# A nanobody against a Paraburkholderia LmbE family protein

The starting design was a 116-residue nanobody modelled against a patch of loops and helices on an LmbE family protein from Paraburkholderia.

Target: MESNQRLLVISPHLDDAVLSCGLLLAAHPGTVVCTVFTAPPAENITTDWDRAAGFADAFEAMRTRQAEDREALGLLSALPVHLLFRDAQYHASPGADELMTALSQIVAHAKPTRVLMPLGLFHSDHVMVANACLALMRRQPATRFIAYEDVPYRRMSGVVQERLCDLAKRGYAADAPHALDVPGTTQHERMKRAALDAYRSQLRAFGPEGQASLFSPERYWQLGRDESSRHPQSA

Starting nanobody: QLQLVESGGGLVQAGGSLRLSCTASGSMDDSGWFRQGPGKEREFVANIGKDKGLTNYADSVKGRFTISRDNAKNTLYLQMNSLKSEDTAVYYCAVSAGFNSPWFVWGKGTRVTVSS

A model of the two together, with the target as the first chain:
Amino acid sequence: MESNQRLLVISPHLDDAVLSCGLLLAAHPGTVVCTVFTAPPAENITTDWDRAAGFADAFEAMRTRQAEDREALGLLSALPVHLLFRDAQYHASPGADELMTALSQIVAHAKPTRVLMPLGLFHSDHVMVANACLALMRRQPATRFIAYEDVPYRRMSGVVQERLCDLAKRGYAADAPHALDVPGTTQHERMKRAALDAYRSQLRAFGPEGQASLFSPERYWQLGRDESSRHPQSA
Amino acid sequence: QLQLVESGGGLVQAGGSLRLSCTASGSMDDSGWFRQGPGKEREFVANIGKDKGLTNYADSVKGRFTISRDNAKNTLYLQMNSLKSEDTAVYYCAVSAGFNSPWFVWGKGTRVTVSS
């Protein structure tokens, strides 16, 4: 009974699930990791981010980043799913309904008991994915939704608190932070580090300053709906 | 590498309006405004996505402040209306150091003083 928990982790970009949930993933082999923004643009362009990551163009970037993600998740015995939406650098972001529909299909196949979603801190792609997951939550009453703090952005002053206040105004309660019970082993830390190292292109683009705090404690928020509130959006 | 210059701060009476600008030396990714009041930690004010996507506002400024951007001019704006003494702070723009970068380039700040 207690060991039948099935996890689904929703990742905005090819690296986010490991950055924010790598210890959790190491402790739960077989977890499905669904990454949203994995597709190249229609035209093969060069962006500043892709160049900083060491790529000549977007087609090389996205092909290589998909392979890095499969390697990283393989090291954690996690199961990658790539949704093939385009992130904001490629100027073809999905609509909210389209994204929620695709996530609903993933939930129907994976049948998770718990969904780990980004809290949605600062970055517009992270906010977009988080909001789609909140809409999905309204359609999944038997499934628990847990928000992970987006490791790259959580240290910006006030960003976590403001996001929690915004969620509350939208009718989504978030219980006080919990450290999920991860066996807390040196082995899980080595596994997370090995998986992070597989994202070589992203580590290059982060540079020394960006890498300084990537291996920080994982933090999670149990989400629920305030039954006295209604949201104007219906998906 | 990216250089940011804020402007538009000054002294204004409560109830007044002020428009802040942040001009970058190159294109900006996701960007935001932060502020630090006397004796307080720096706090989030508002952010906006690169392509005029989603905007978010701190609860304390929602309905009074509007963030916007002009990508052709590499400029981020904060229109501040119905100013209160609590809005007195040094206002900083912050621009992501790259599309997915976990660190940010900060401006030097512009001071806003709201007198009652």

Every structure and outcome here reflects a computational prediction, and none was measured at the bench. Numbering runs sequentially along each chain, without an antibody scheme.

The nanobody's third binding loop, CDR3, set Phe99 among target Trp49, Asp87, Ala88, Gln89 and His123, with its neighbour Asn100 against target His13 and Trp49. Binder Asp30 hydrogen-bonded to target Ser124, while the nanobody's Phe34 and Phe104 covered target Phe122 and Met156. Each candidate was built on and compared with the current lead, initially this design.

## CDR3 and its surroundings

The first candidate changed glycine 32 to aspartate and phenylalanine 99 to asparagine, and the calculation strongly disfavored it. Binder Gly32 had only grazed target Phe122, whereas Phe99 had been extensively engaged. No reliable pose emerged. Losing the ring was a plausible cause, though the added charge may also have mattered.

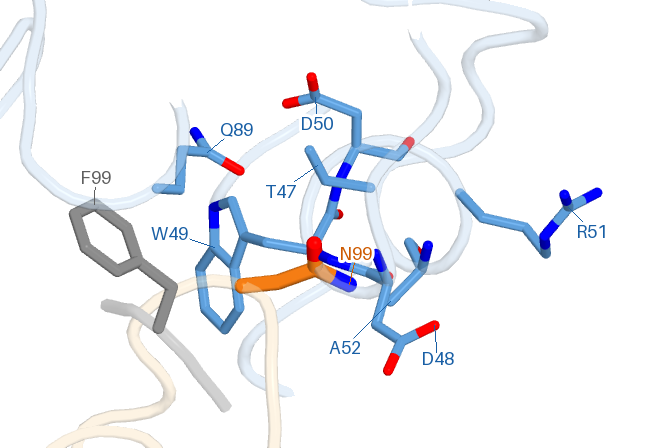
Phenylalanine 99 to asparagine, overlaid on the earlier pose, with the old side chain gray, the new one orange and target residues, including Trp49 and Gln89, blue. Here and below, any dashes link polar atoms that lie close in one sampled model; the discussion ignores those that don't recur across predictions.

Changing glycine 98 to aspartate was disfavored. The glycine had lightly touched target Trp49, and the variant could not be placed with confidence. The loop may need a small or flexible residue here.

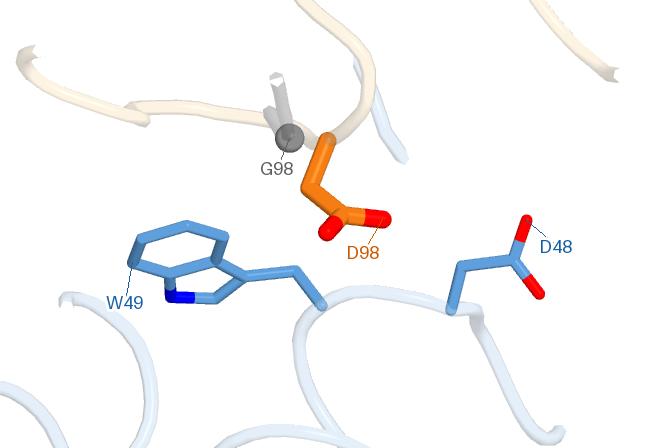
Glycine 98 to aspartate, with target Asp48 and Trp49.

Lysine 50 to proline with tryptophan 103 to alanine was favored, and this candidate became the current lead. The lysine had lacked a steady partner, but the proline rested against target Ala88. The alanine merely brushed target Gly210, where tryptophan had covered both Glu209 and Gly210. Binder Asp30 also gained contact with target His123, and binder Asp51 with target Ala88 and Ser93. Either substitution could have been responsible.

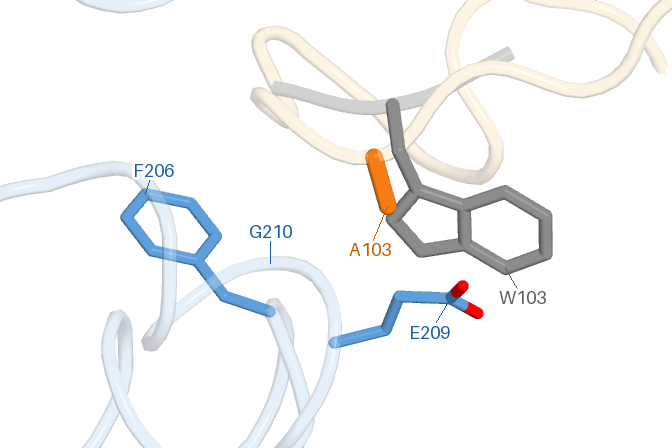
Tryptophan 103 to alanine, with target Phe206, Glu209 and Gly210.

## CDR2 beside target Ala88 and Ser124

The next candidate combined aspartate 51 to isoleucine with serine 96 to aspartate and was strongly disfavored. Binder Asp51 had touched target Ala88 and His91 and hydrogen-bonded to Ser93, while binder Ser96 had no consistent contact. Isoleucine cannot make side-chain hydrogen bonds, but without a dependable pose the cause stayed uncertain.

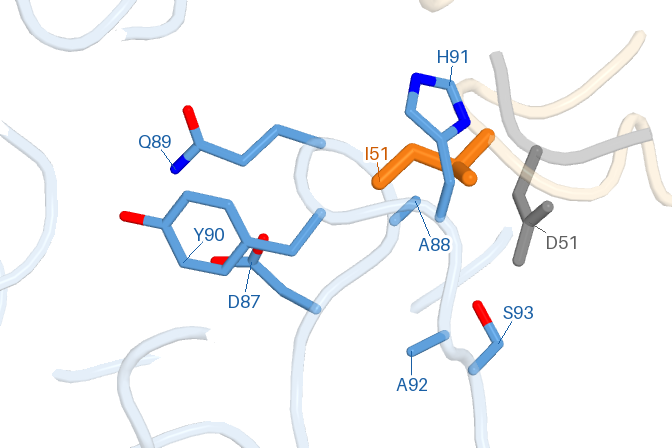
Aspartate 51 to isoleucine, overlaid on the earlier pose near target Ala88, His91 and Ser93.

Glycine 49 to asparagine was disfavored by the calculation. The asparagine turned a glancing contact with target Ser124 into packing and a hydrogen bond, but binder Asp51 lost its contacts with target Ala88 and Ser93. Accommodating a side chain here may have cost more than the bond returned.

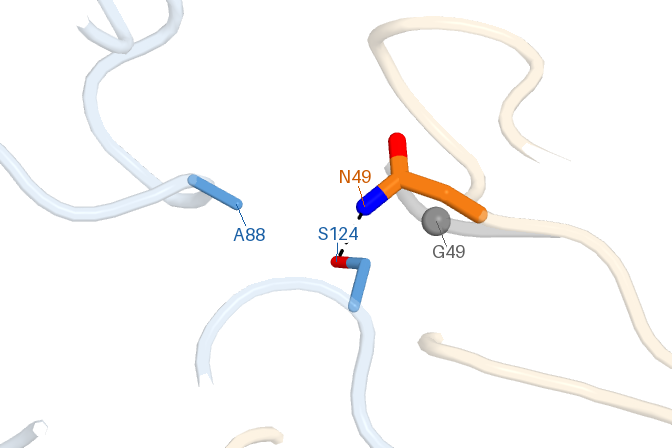
Glycine 49 to asparagine, with target Ala88 and Ser124.

## CDR1 and neighbouring contacts

Serine 31 to valine, together with phenylalanine 104 to valine, was favored, and both were carried forward. Binder position 31 skimmed target Phe122 before and after. The smaller residue at 104 kept target Met156 but gave up Tyr153, and binder Asp51 lost contacts with target Ala88, His91 and the Ser93 backbone. These contacts did not explain the gain.

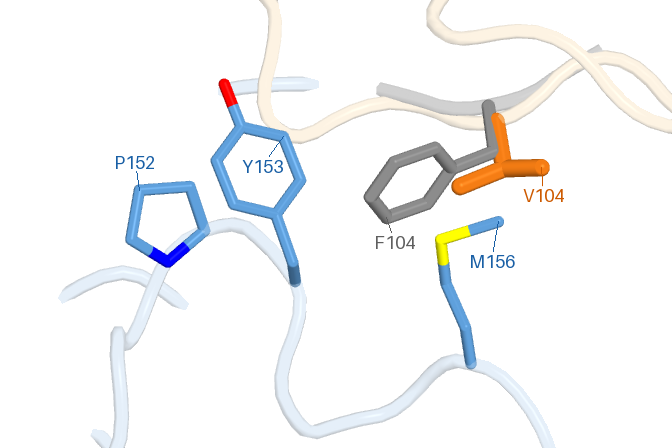
Phenylalanine 104 to valine, with target Pro152, Tyr153 and Met156.

When the substitution was aspartate 29 to tyrosine, the calculation favored it, and it joined the current lead. The aspartate had no stable partner, and the tyrosine just reached target Asp48. Removing a negative charge near that carboxylate may have helped more than the marginal contact did.

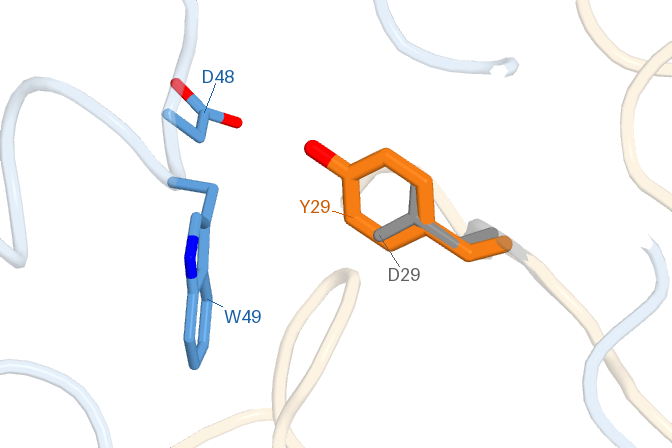
Aspartate 29 to tyrosine, with target Asp48 and Trp49.

Pairing aspartate 30 to isoleucine with glycine 49 to glutamate was strongly disfavored. The isoleucine stayed against target Phe122 and His123 but lost the aspartate's hydrogen bonds to Ser124, which bonded to the glutamate instead. Binder Asn47 lost its packing against target Phe122, while binder Trp106 reached target Met156. Both the lost bonds and the bulk at position 49 were plausible costs.

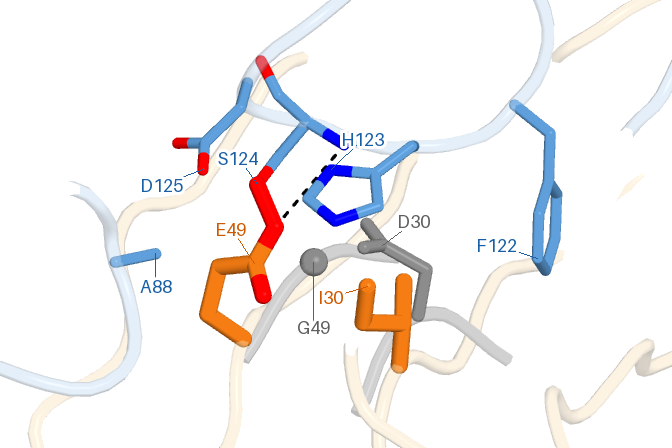
Aspartate 30 to isoleucine and glycine 49 to glutamate, near target Phe122, His123 and Ser124.

## Around target Trp49, His123 and Ser124

A candidate carrying glycine 49 to serine and asparagine 100 to tyrosine was heavily disfavored. Serine, like glycine, hardly met target Ser124. The tyrosine stayed against target His13 and Trp49, but traded the asparagine's hydrogen bonds to His13 and His123 for others to Arg65, Asp87 and Gln89. The original bonds may have suited the site better, although the serine could have shared the blame.

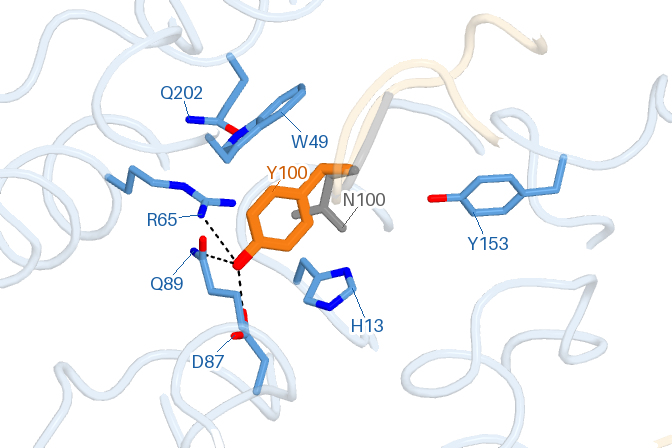
Asparagine 100 to tyrosine, among target His13, Trp49, Arg65, Asp87 and Gln89.

Glycine 49 to asparagine came up again, now in the updated lead, and was strongly disfavored. The side chain pressed against target Ser124, which glycine had only grazed, this time without a hydrogen bond. The repeat suggested that this loop benefits from glycine's small size or backbone freedom.

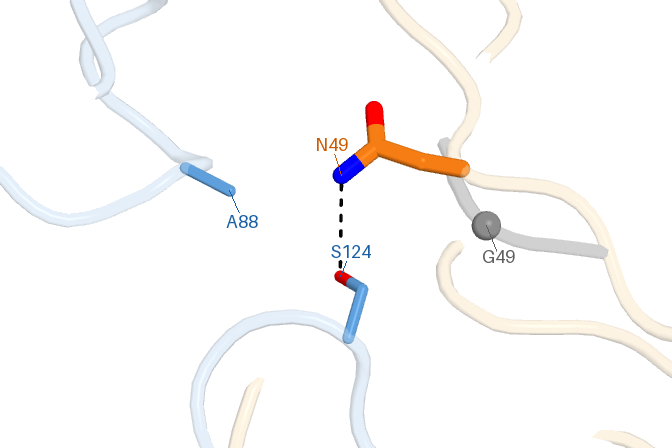
Glycine 49 to asparagine, beside target Ala88 and Ser124.

Valine 31 to tyrosine plus phenylalanine 99 to valine was disfavored by a wide margin. Binder position 31 still scarcely touched target Phe122. Binder Val99 kept target Trp49, Gln89 and the backbone hydrogen bond to His123, and added His13, but lost packing with Asp87, Ala88 and His123. Binder Asn100 exchanged its target Trp49 contact and His123 bond for bonds to Asp15, Asp16 and His126, suggesting that the loop had shifted.

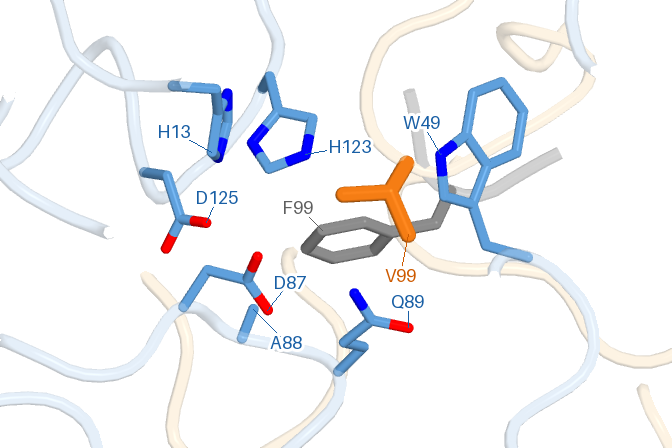
Phenylalanine 99 to valine, among target His13, Trp49, Gln89 and His123.

Tyrosine 29 to asparagine came with asparagine 100 to isoleucine, and the calculation strongly disfavored the pair. No trustworthy pose remained. The tyrosine's contact with target Asp48 had been slight, so losing the polar group that bonded to target His13 and His123 seemed the likelier cause, though it was not isolated.

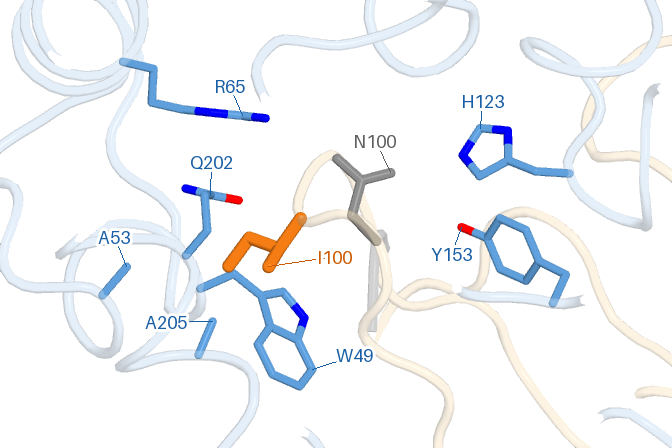
Asparagine 100 to isoleucine, near target Trp49, Arg65 and His123.

On its own, phenylalanine 99 to alanine was strongly disfavored. Alanine retained target Trp49, Gln89 and the backbone bond to His123, but no longer lay against Asp87, Ala88 or His123. Elsewhere, binder Asp30 gained a bond to target His123, binder Pro50 touched target Ala88, and binder Ala103 left target Glu209. The gains apparently could not replace the ring.

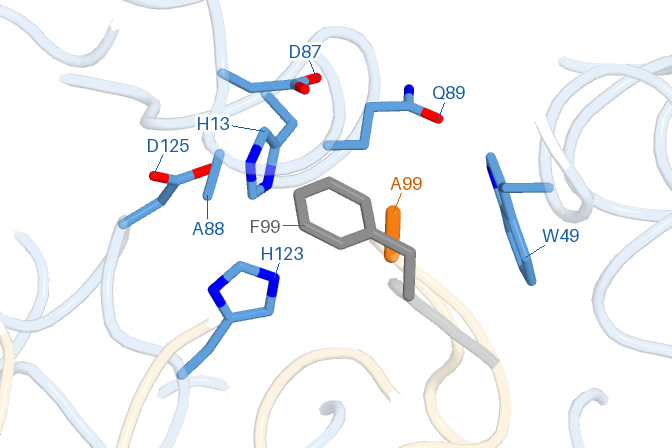
Phenylalanine 99 to alanine, among target Trp49, Asp87, Ala88 and His123.

Combining tyrosine 29 to asparagine with glycine 98 to isoleucine gave a heavily disfavored candidate. The original residues had made only light contact, with target Asp48 and Trp49 respectively, and the variant's placement was uncertain. A branched residue at 98 may have distorted CDR3, consistent with the earlier aspartate result.

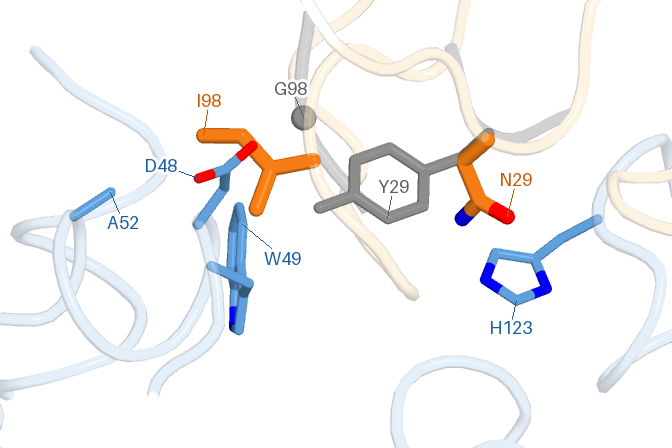
Glycine 98 to isoleucine and tyrosine 29 to asparagine, near target Asp48 and Trp49.

Phenylalanine 99 to tyrosine alongside asparagine 100 to tyrosine was strongly disfavored. Binder Tyr99 gained hydrogen bonds to target Asp125 and the backbone of Ala88 and Gln89, but lost Trp49. Binder Tyr100 bonded to target Asp87 and Gln89 in place of His13 and His123, and binder Ala103 lost target Glu209. The extra bulk may have crowded the site despite the new bonds.

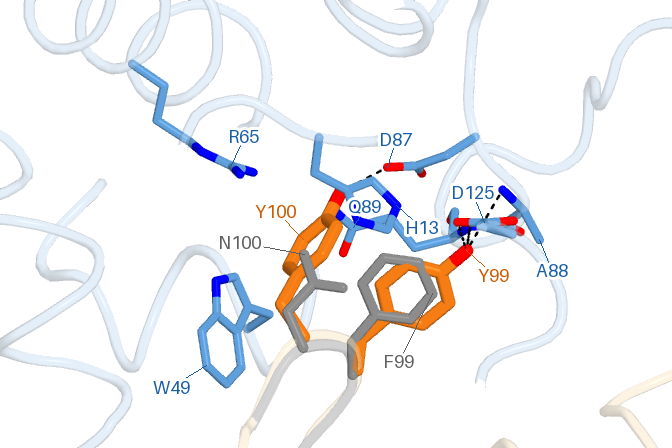
Phenylalanine 99 and asparagine 100 each to tyrosine, among target Trp49, Asp87, Gln89 and Asp125.

With phenylalanine 99 to methionine, the candidate was strongly disfavored by the calculation. Methionine reached the same target residues and kept the backbone bond to target His123, so the contacts alone gave no explanation. A flat, rigid ring probably filled this space better than a flexible chain.

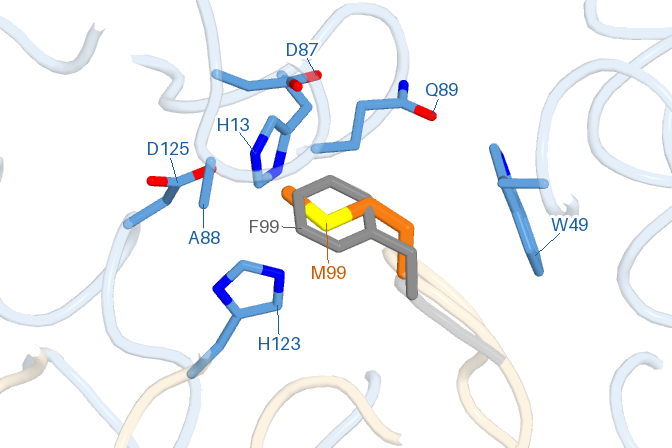
Phenylalanine 99 to methionine, among target Trp49, Ala88, Gln89 and His123.

## The whole interface

The best design of the series: QLQLVESGGGLVQAGGSLRLSCTASGSMYDVGWFRQGPGKEREFVANIGPDKGLTNYADSVKGRFTISRDNAKNTLYLQMNSLKSEDTAVYYCAVSAGFNSPAVVWGKGTRVTVSS

It carried Tyr29, Val31, Pro50, Ala103 and Val104, had a confidently predicted interface, and was strongly favored over the start.

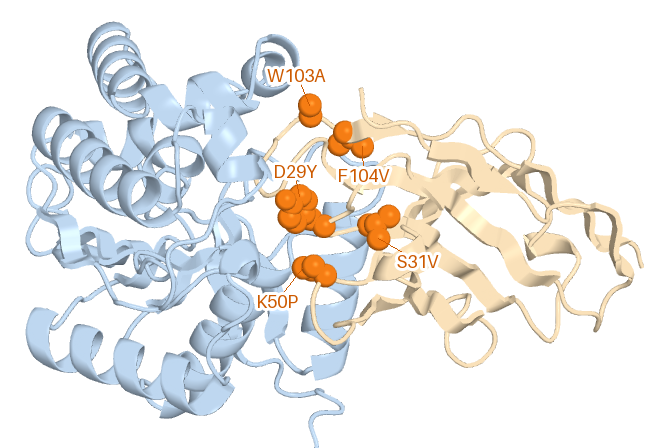
The final complex, with the target pale blue, the binder pale orange and side chains that differ from the start as orange spheres.

For this target, the predictions favored a binder with phenylalanine at 99, between target Trp49 and His123, and a compact polar asparagine at 100, bonding to target His13 and His123. They also favored keeping Asp30 by target Ser124 and Asp51 by target His91, although binder positions 30, 51 and 100 were changed only in pairs. The binder's Phe34, Leu54 and Pro102 supplied nonpolar contacts, and its Asp59 formed a salt bridge with target Lys169, but none of these was varied.

At the binder's periphery, the predictions preferred tyrosine to aspartate at 29, and smaller nonpolar residues at 103 and 104 when accompanied by Pro50 and Val31. They argued against adding side chains at glycines 49 and 98, replacing Phe99, or putting a bulky residue at 100, even when the substitution brought new hydrogen bonds.